# Fitting a helical minibinder to a DUF4926 surface

How does a helix take hold of a surface built from strands and loops? Its own backbone is largely occupied with internal hydrogen bonds, so its side chains must do most of the work. At this site they meet aromatic rings, aliphatic groups, exposed backbone and charges of both signs, and any polar group they cover needs a partner to replace the water it loses.

Our target is a DUF4926 domain-containing protein from Chroococcales: MNKPELFDVIELLTDIPEFSLRKGEQGAIIDNYEDGVCSIEFTNKKGETTANCSIPQDKFTVVWSSKTEQWLTPIVPR

We start from this minibinder of 68 residues: PSSEELLARARQLVRQMRENAGEDYSGLIREFYEVADELQDFAEEDPEVAYELWAMIINAAARDAQQQ

All the structures and effects on binding are computed estimates, and none has been tested by experiment. Each design is made from the best design so far and compared with it.

## Helix 3 and the target's aromatic rings

The binder's third helix supplies most of the starting interface. We begin there with A55V, at an alanine that rests against the target's W64 and W71. For binding to the target, this mutation is predicted to be neutral. Valine keeps both tryptophans and also reaches the target's V9, while contacts elsewhere come and go. There appears to be room for a slightly larger nonpolar group, but no net reward, so we keep the starting design.

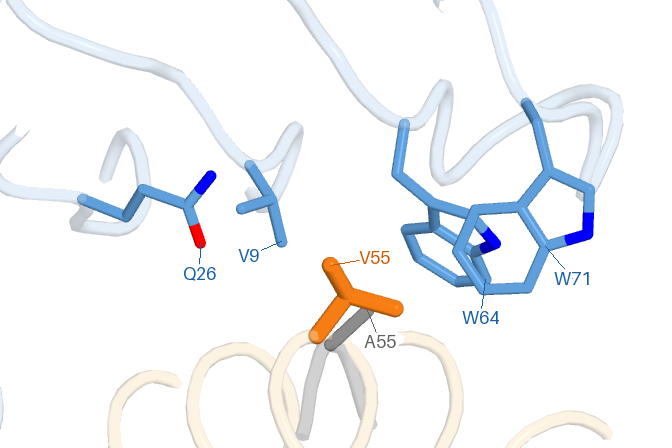
A55V beside the target's V9, Q26, W64 and W71, with the old side chain in gray, the new one in orange and target residues in blue. Throughout, dashed lines are the polar contacts of just the one model drawn; the text follows the consensus of the predictions, so the two can differ.

Two turns along, A62Y puts a phenol ring in place of a methyl group that touches the target's F7. Predicted binding after A62Y is far worse than that of the best design so far. The variant cannot be placed reliably on the target, so we have no new contacts to read. A reasonable inference is that the helix lies too close to the target here to admit a ring.

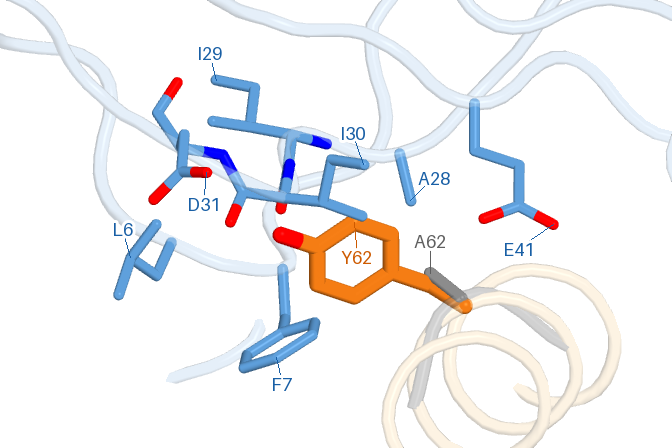
A62Y laid onto the earlier design's pose, among target residues including F7, A28, I30 and E41.

Y51W exchanges one aromatic side chain for another. The tyrosine lies against the target's W71, I75, V76 and P77 and hydrogen bonds to the backbone of V76 and R78. No effect on affinity is expected. Of those partners, tryptophan keeps only W71, while the binder's V14 gains contact with the target's W64. Perhaps the contacts with the target's tail are worth little, or the gain offsets them. Tyrosine stays.

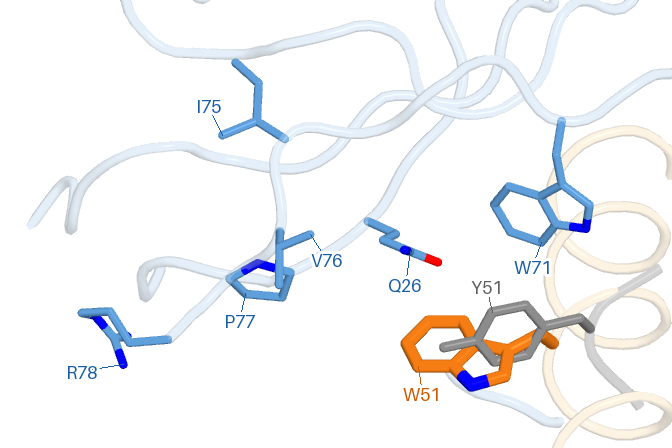
Y51W with the target's Q26, W71 and the stretch from I75 to R78.

R15H+N59S changes two polar residues. On helix 1, R15 forms a salt bridge and a backbone hydrogen bond with the target's E69. On helix 3, N59 hydrogen bonds to the backbone of the target's F7 and leans on its W64. The modelled hold on the target is neither tighter nor looser. Histidine gives up the salt bridge but retains the backbone bond and touches E69, and serine reproduces both of asparagine's contacts. That continuity may explain the tie, and we adopt neither mutation.

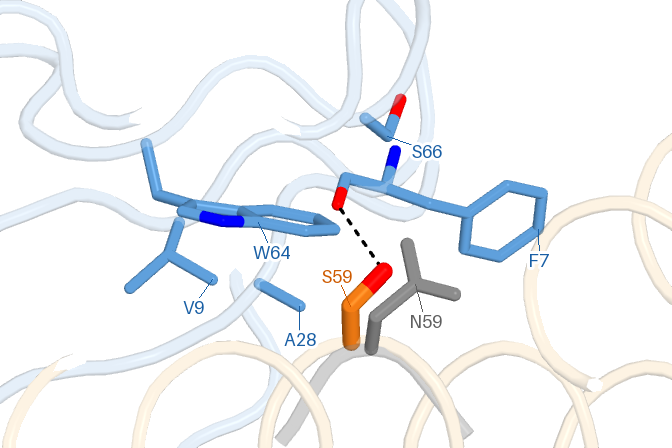
N59S with the target's F7, V9, A28, W64 and S66.

Now consider I58L+A62V. The isoleucine sits over the target's strand residues V9, Q26, G27 and A28, and the alanine touches its F7. This pair is expected to weaken the complex, and we leave it behind. No dependable bound structure emerges. Crowding by valine would fit what we saw with tyrosine at 62, but this design alone cannot tell us which mutation is responsible.

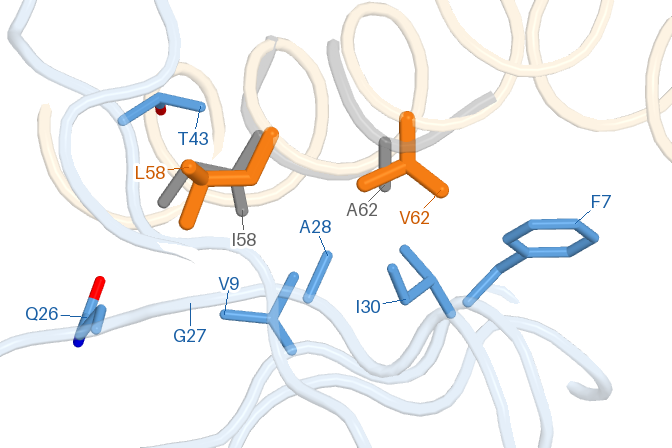
I58L+A62V with the target's F7, V9, Q26, G27, A28, I30 and T43.

## Helix 2 at the rim

Y33Q replaces a ring on helix 2 that only grazes the target's G47. For binding, the mutation is computed to be neutral. Glutamine finds no lasting partner on the target. Elsewhere, the binder's E52 meets the target's W71, and the binder's Y51 slips away from the target's V76 and P77. The ring at 33 seems to contribute little, and the starting design remains our reference.

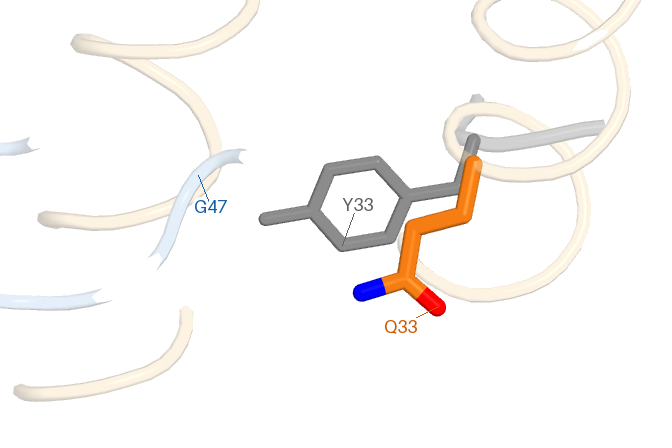
Y33Q shown with the target's G47.

## The middle of helix 3

A55K brings a long, positively charged side chain to the alanine's place against the target's W64 and W71. Predicted binding after A55K is worse than that of the best design so far. The position of the bound variant is uncertain. Since valine is tolerated, the likely difficulty is lysine's length, or the cost of stripping water from its charge in a nonpolar setting.

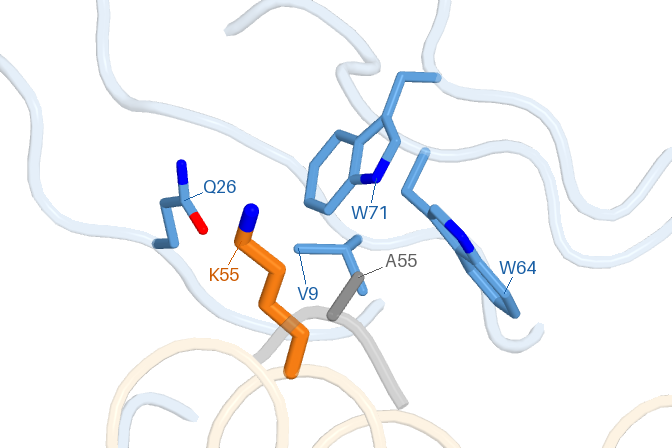
A55K with the target's V9, Q26, W64 and W71.

A55P replaces the same alanine, against the same tryptophans, with proline. The expected effect on affinity is beneficial, and this becomes the best design so far. Proline keeps both tryptophan contacts, and the binder's N59 gains a hydrogen bond to the target's S66. Proline usually disturbs a helix, because it has no amide hydrogen to donate. Here its compact ring may sit well against the indoles, or a small bend may position its neighbors better, in a way valine does not.

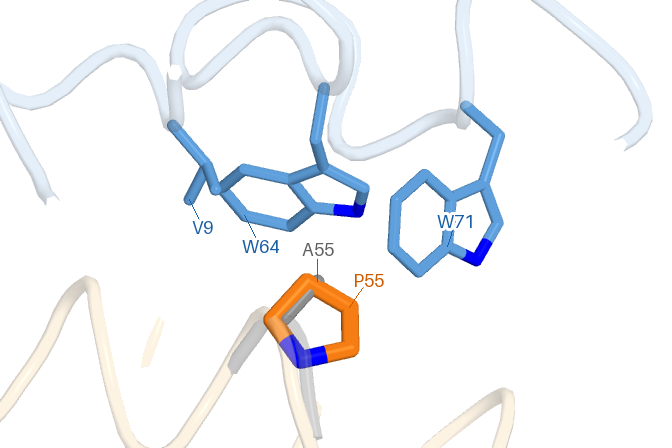
A55P with the target's V9, W64 and W71.

With proline carried forward, A61S adds a hydroxyl to an alanine that contacts the target's G47. The predicted hold is neither tighter nor looser. Serine hydrogen bonds to the backbone of G47, and the backbone of the binder's A62 gains a bond to the target's E41. Such bonds may do no more than repay those lost with water. We keep alanine.

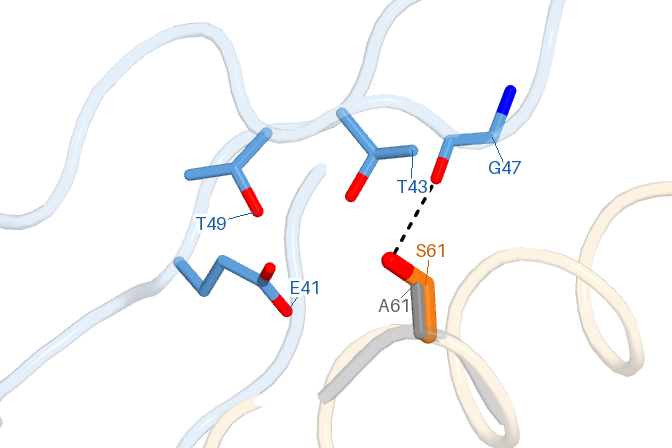
A61S with the target's E41, T43, G47 and T49.

A62L puts a larger aliphatic group where alanine meets the target's F7. This mutation is expected to weaken the complex greatly, and it yields no trustworthy bound arrangement. Leucine ordinarily makes a good partner for phenylalanine, so the trouble is probably space. That reading also fits tyrosine and the pair containing valine.

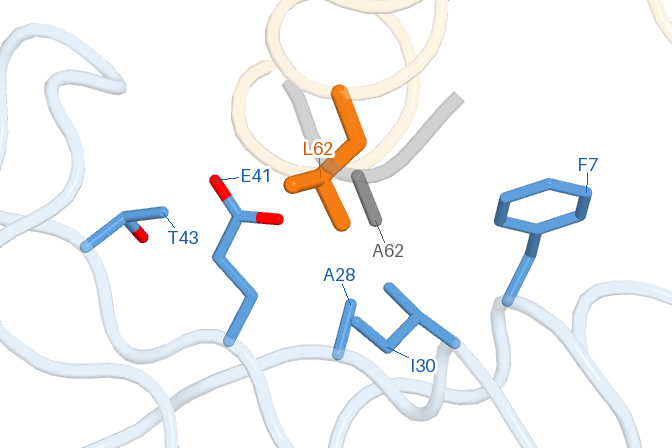
A62L with the target's F7, A28, I30, E41 and T43.

## Helix 1 and the polar edge

R15K keeps the positive charge at a position that forms a salt bridge with the target's E69. For binding, we have a neutral prediction. The salt bridge disappears, K15 makes a backbone hydrogen bond with E69, and the binder's R63 gains a bond to the target's S66. As with the pair containing histidine, the bridge looks dispensable, though nothing is gained by replacing R15, and it stays.

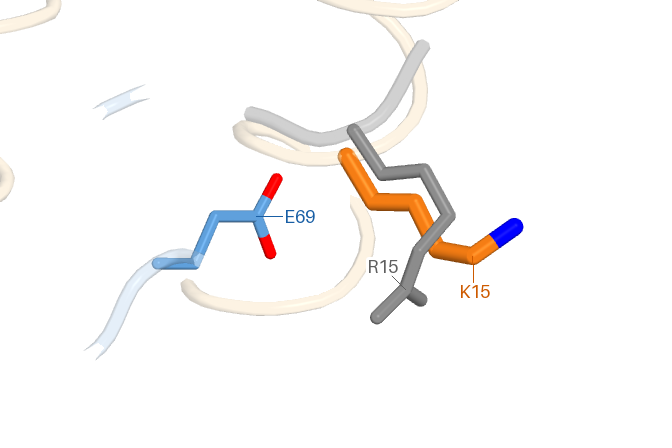
R15K shown with the target's E69.

R18Y replaces an arginine that forms a salt bridge with the target's E69, lies along its K67 and hydrogen bonds to the backbone of its S66. Computed binding after R18Y is on par with that of the best design so far. Tyrosine rests against S66 and K67 without either polar interaction, and the binder also loses the bond from its N59 to the target's S66. The ring's packing may compensate, or these interactions may be worth little in competition with water.

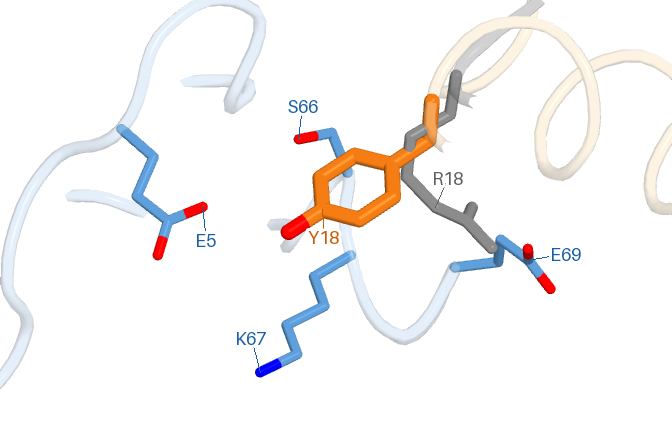
R18Y with the target's E5, S66, K67 and E69.

R18Q swaps that same arginine, with its links to the target's S66, K67 and E69, for a neutral amide. No effect on affinity is expected. Glutamine hydrogen bonds to S66, as does the binder's R63. With a cation, a ring and an amide all faring alike, position 18 appears permissive. We retain arginine.

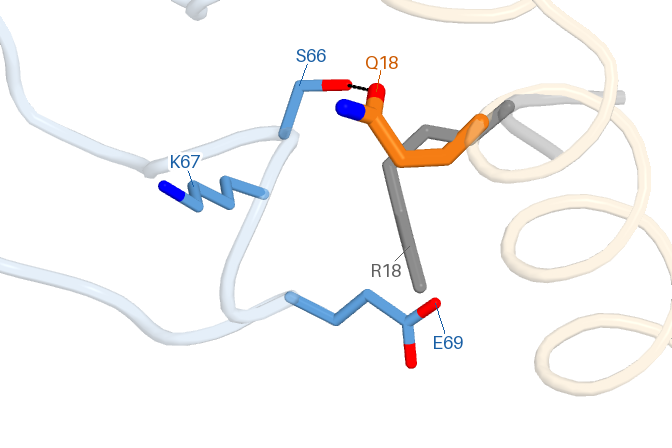
R18Q with the target's S66, K67 and E69.

## The strand surface and its neighboring loops

Next comes I58L on its own. In the best design so far, the isoleucine touches the target's V9, G27 and A28. The predicted hold on the target is tighter, and we carry I58L forward with A55P. Leucine contacts the target's V9, Q26, G27 and T43, while the binder's A62 now reaches the target's A28. Moving the branch one carbon outward probably suits this surface better. The result also points toward valine as the liability in I58L+A62V, although that design lacked the proline.

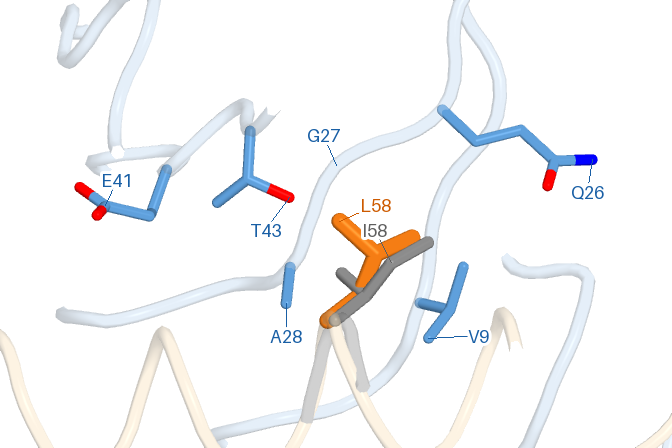
I58L with the target's V9, Q26, G27, A28, E41 and T43.

Y25I+Q66H alters two binder residues near the target's F7. Y25, in a loop, only brushes that ring, while Q66 lies against it and hydrogen bonds to the backbone of the target's I30. The pair is expected to strengthen the complex, and both mutations join the best design so far. Isoleucine makes no persistent target contact, and histidine has the same partners as glutamine, so the contacts do not explain the gain. An imidazole might fit F7 better, but we cannot credit either mutation separately.

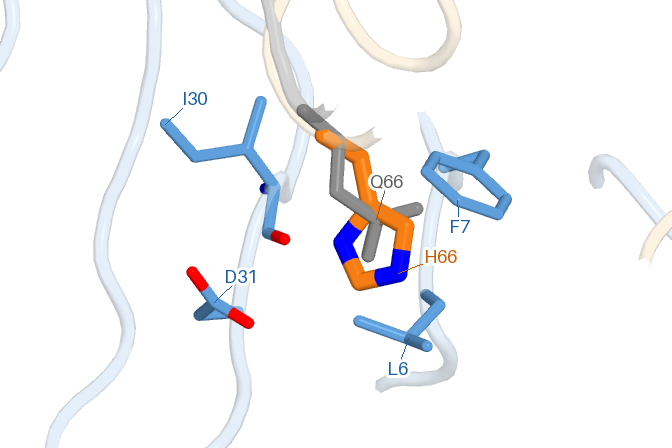
Q66H with the target's L6, F7, I30 and D31.

A61Y introduces a ring at an alanine that now makes only glancing contact with the target's E41, T43 and G47. The predicted effect on affinity is strongly detrimental. Tyrosine does settle against T43 and G47, but other binder residues let go: Q40 loses its bond to the backbone of the target's K45, W54 parts from the target's N44, and L58 from its T43. The ring seems to act as a wedge where the much smaller serine can fit. Alanine stays.

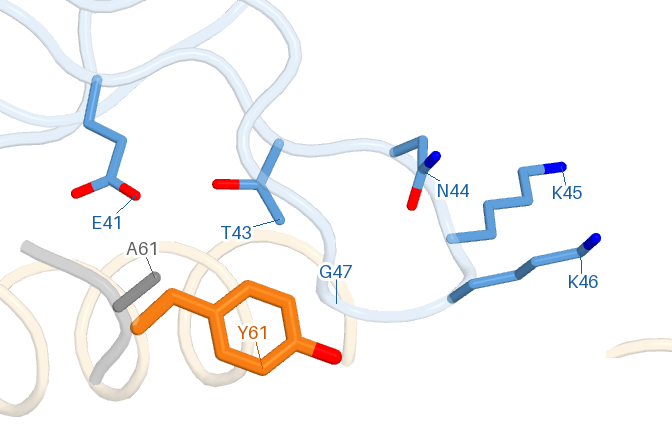
A61Y with the target's E41 and the stretch from T43 to G47.

Y33F+E52D removes a hydroxyl from the tyrosine that skims the target's G47 and shortens a glutamate with no regular target partner. For binding, the pair is predicted to be neutral. Phenylalanine lightly touches the target's K46 and G47, aspartate remains without a steady partner, and the binder's A62 loses contact with the target's F7. Both mutated positions seem too peripheral for such modest changes to matter, and neither mutation is kept.

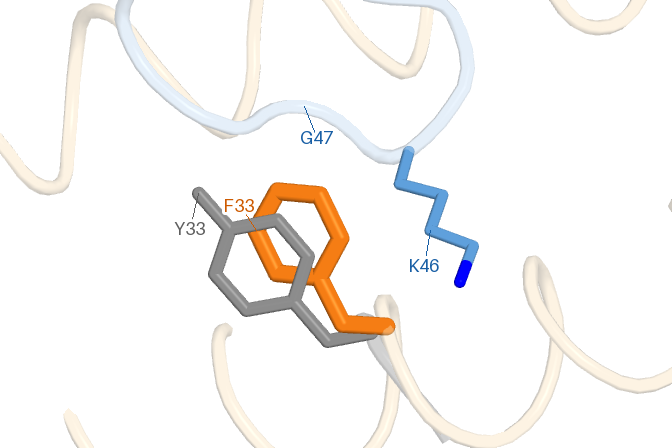
Y33F shown with the target's K46 and G47.

## The interface as a whole

The best design overall carries Y25I+A55P+I58L+Q66H and is predicted to bind far better than the start, with a confidently modelled interface. Here is its sequence: PSSEELLARARQLVRQMRENAGEDISGLIREFYEVADELQDFAEEDPEVAYELWPMILNAAARDAHQQ

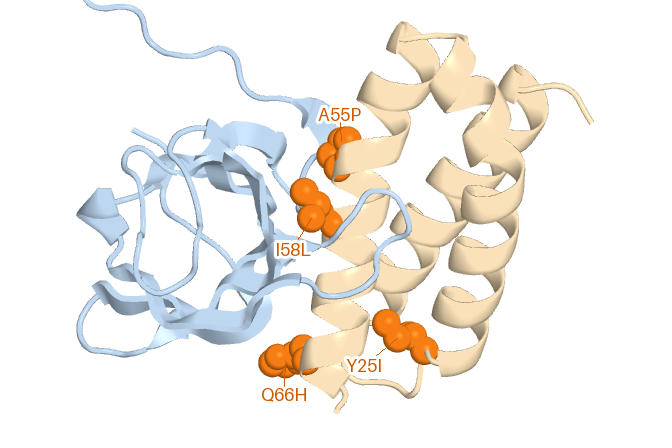
The final complex, with the target in pale blue, the binder in pale orange and the side chains that differ from the start as orange spheres.

So what does this target want? The predictions favor a helix lying close along its strands and aromatic rings, with proline at binder position 55 against the target's W64 and W71, and leucine at 58 over its V9, Q26, G27 and T43. They favor alanine at 62, facing the target's F7 and A28, and a small residue, alanine or serine, at 61.

Around that center, the favored designs have polar side chains at binder positions 59 and 66 that hydrogen bond to the target's backbone at F7 and I30. Histidine at 66 is supported only in company with isoleucine at 25. Either tyrosine or tryptophan serves at 51 beside the target's W71, and binder positions 15, 18 and 33 accept the alternatives tried without predicted gain.

What the predictions tell us to avoid is lysine at 55 and, above all, bulk at 61 or 62, where a small side chain seems to be what lets the rest of the helix reach the target.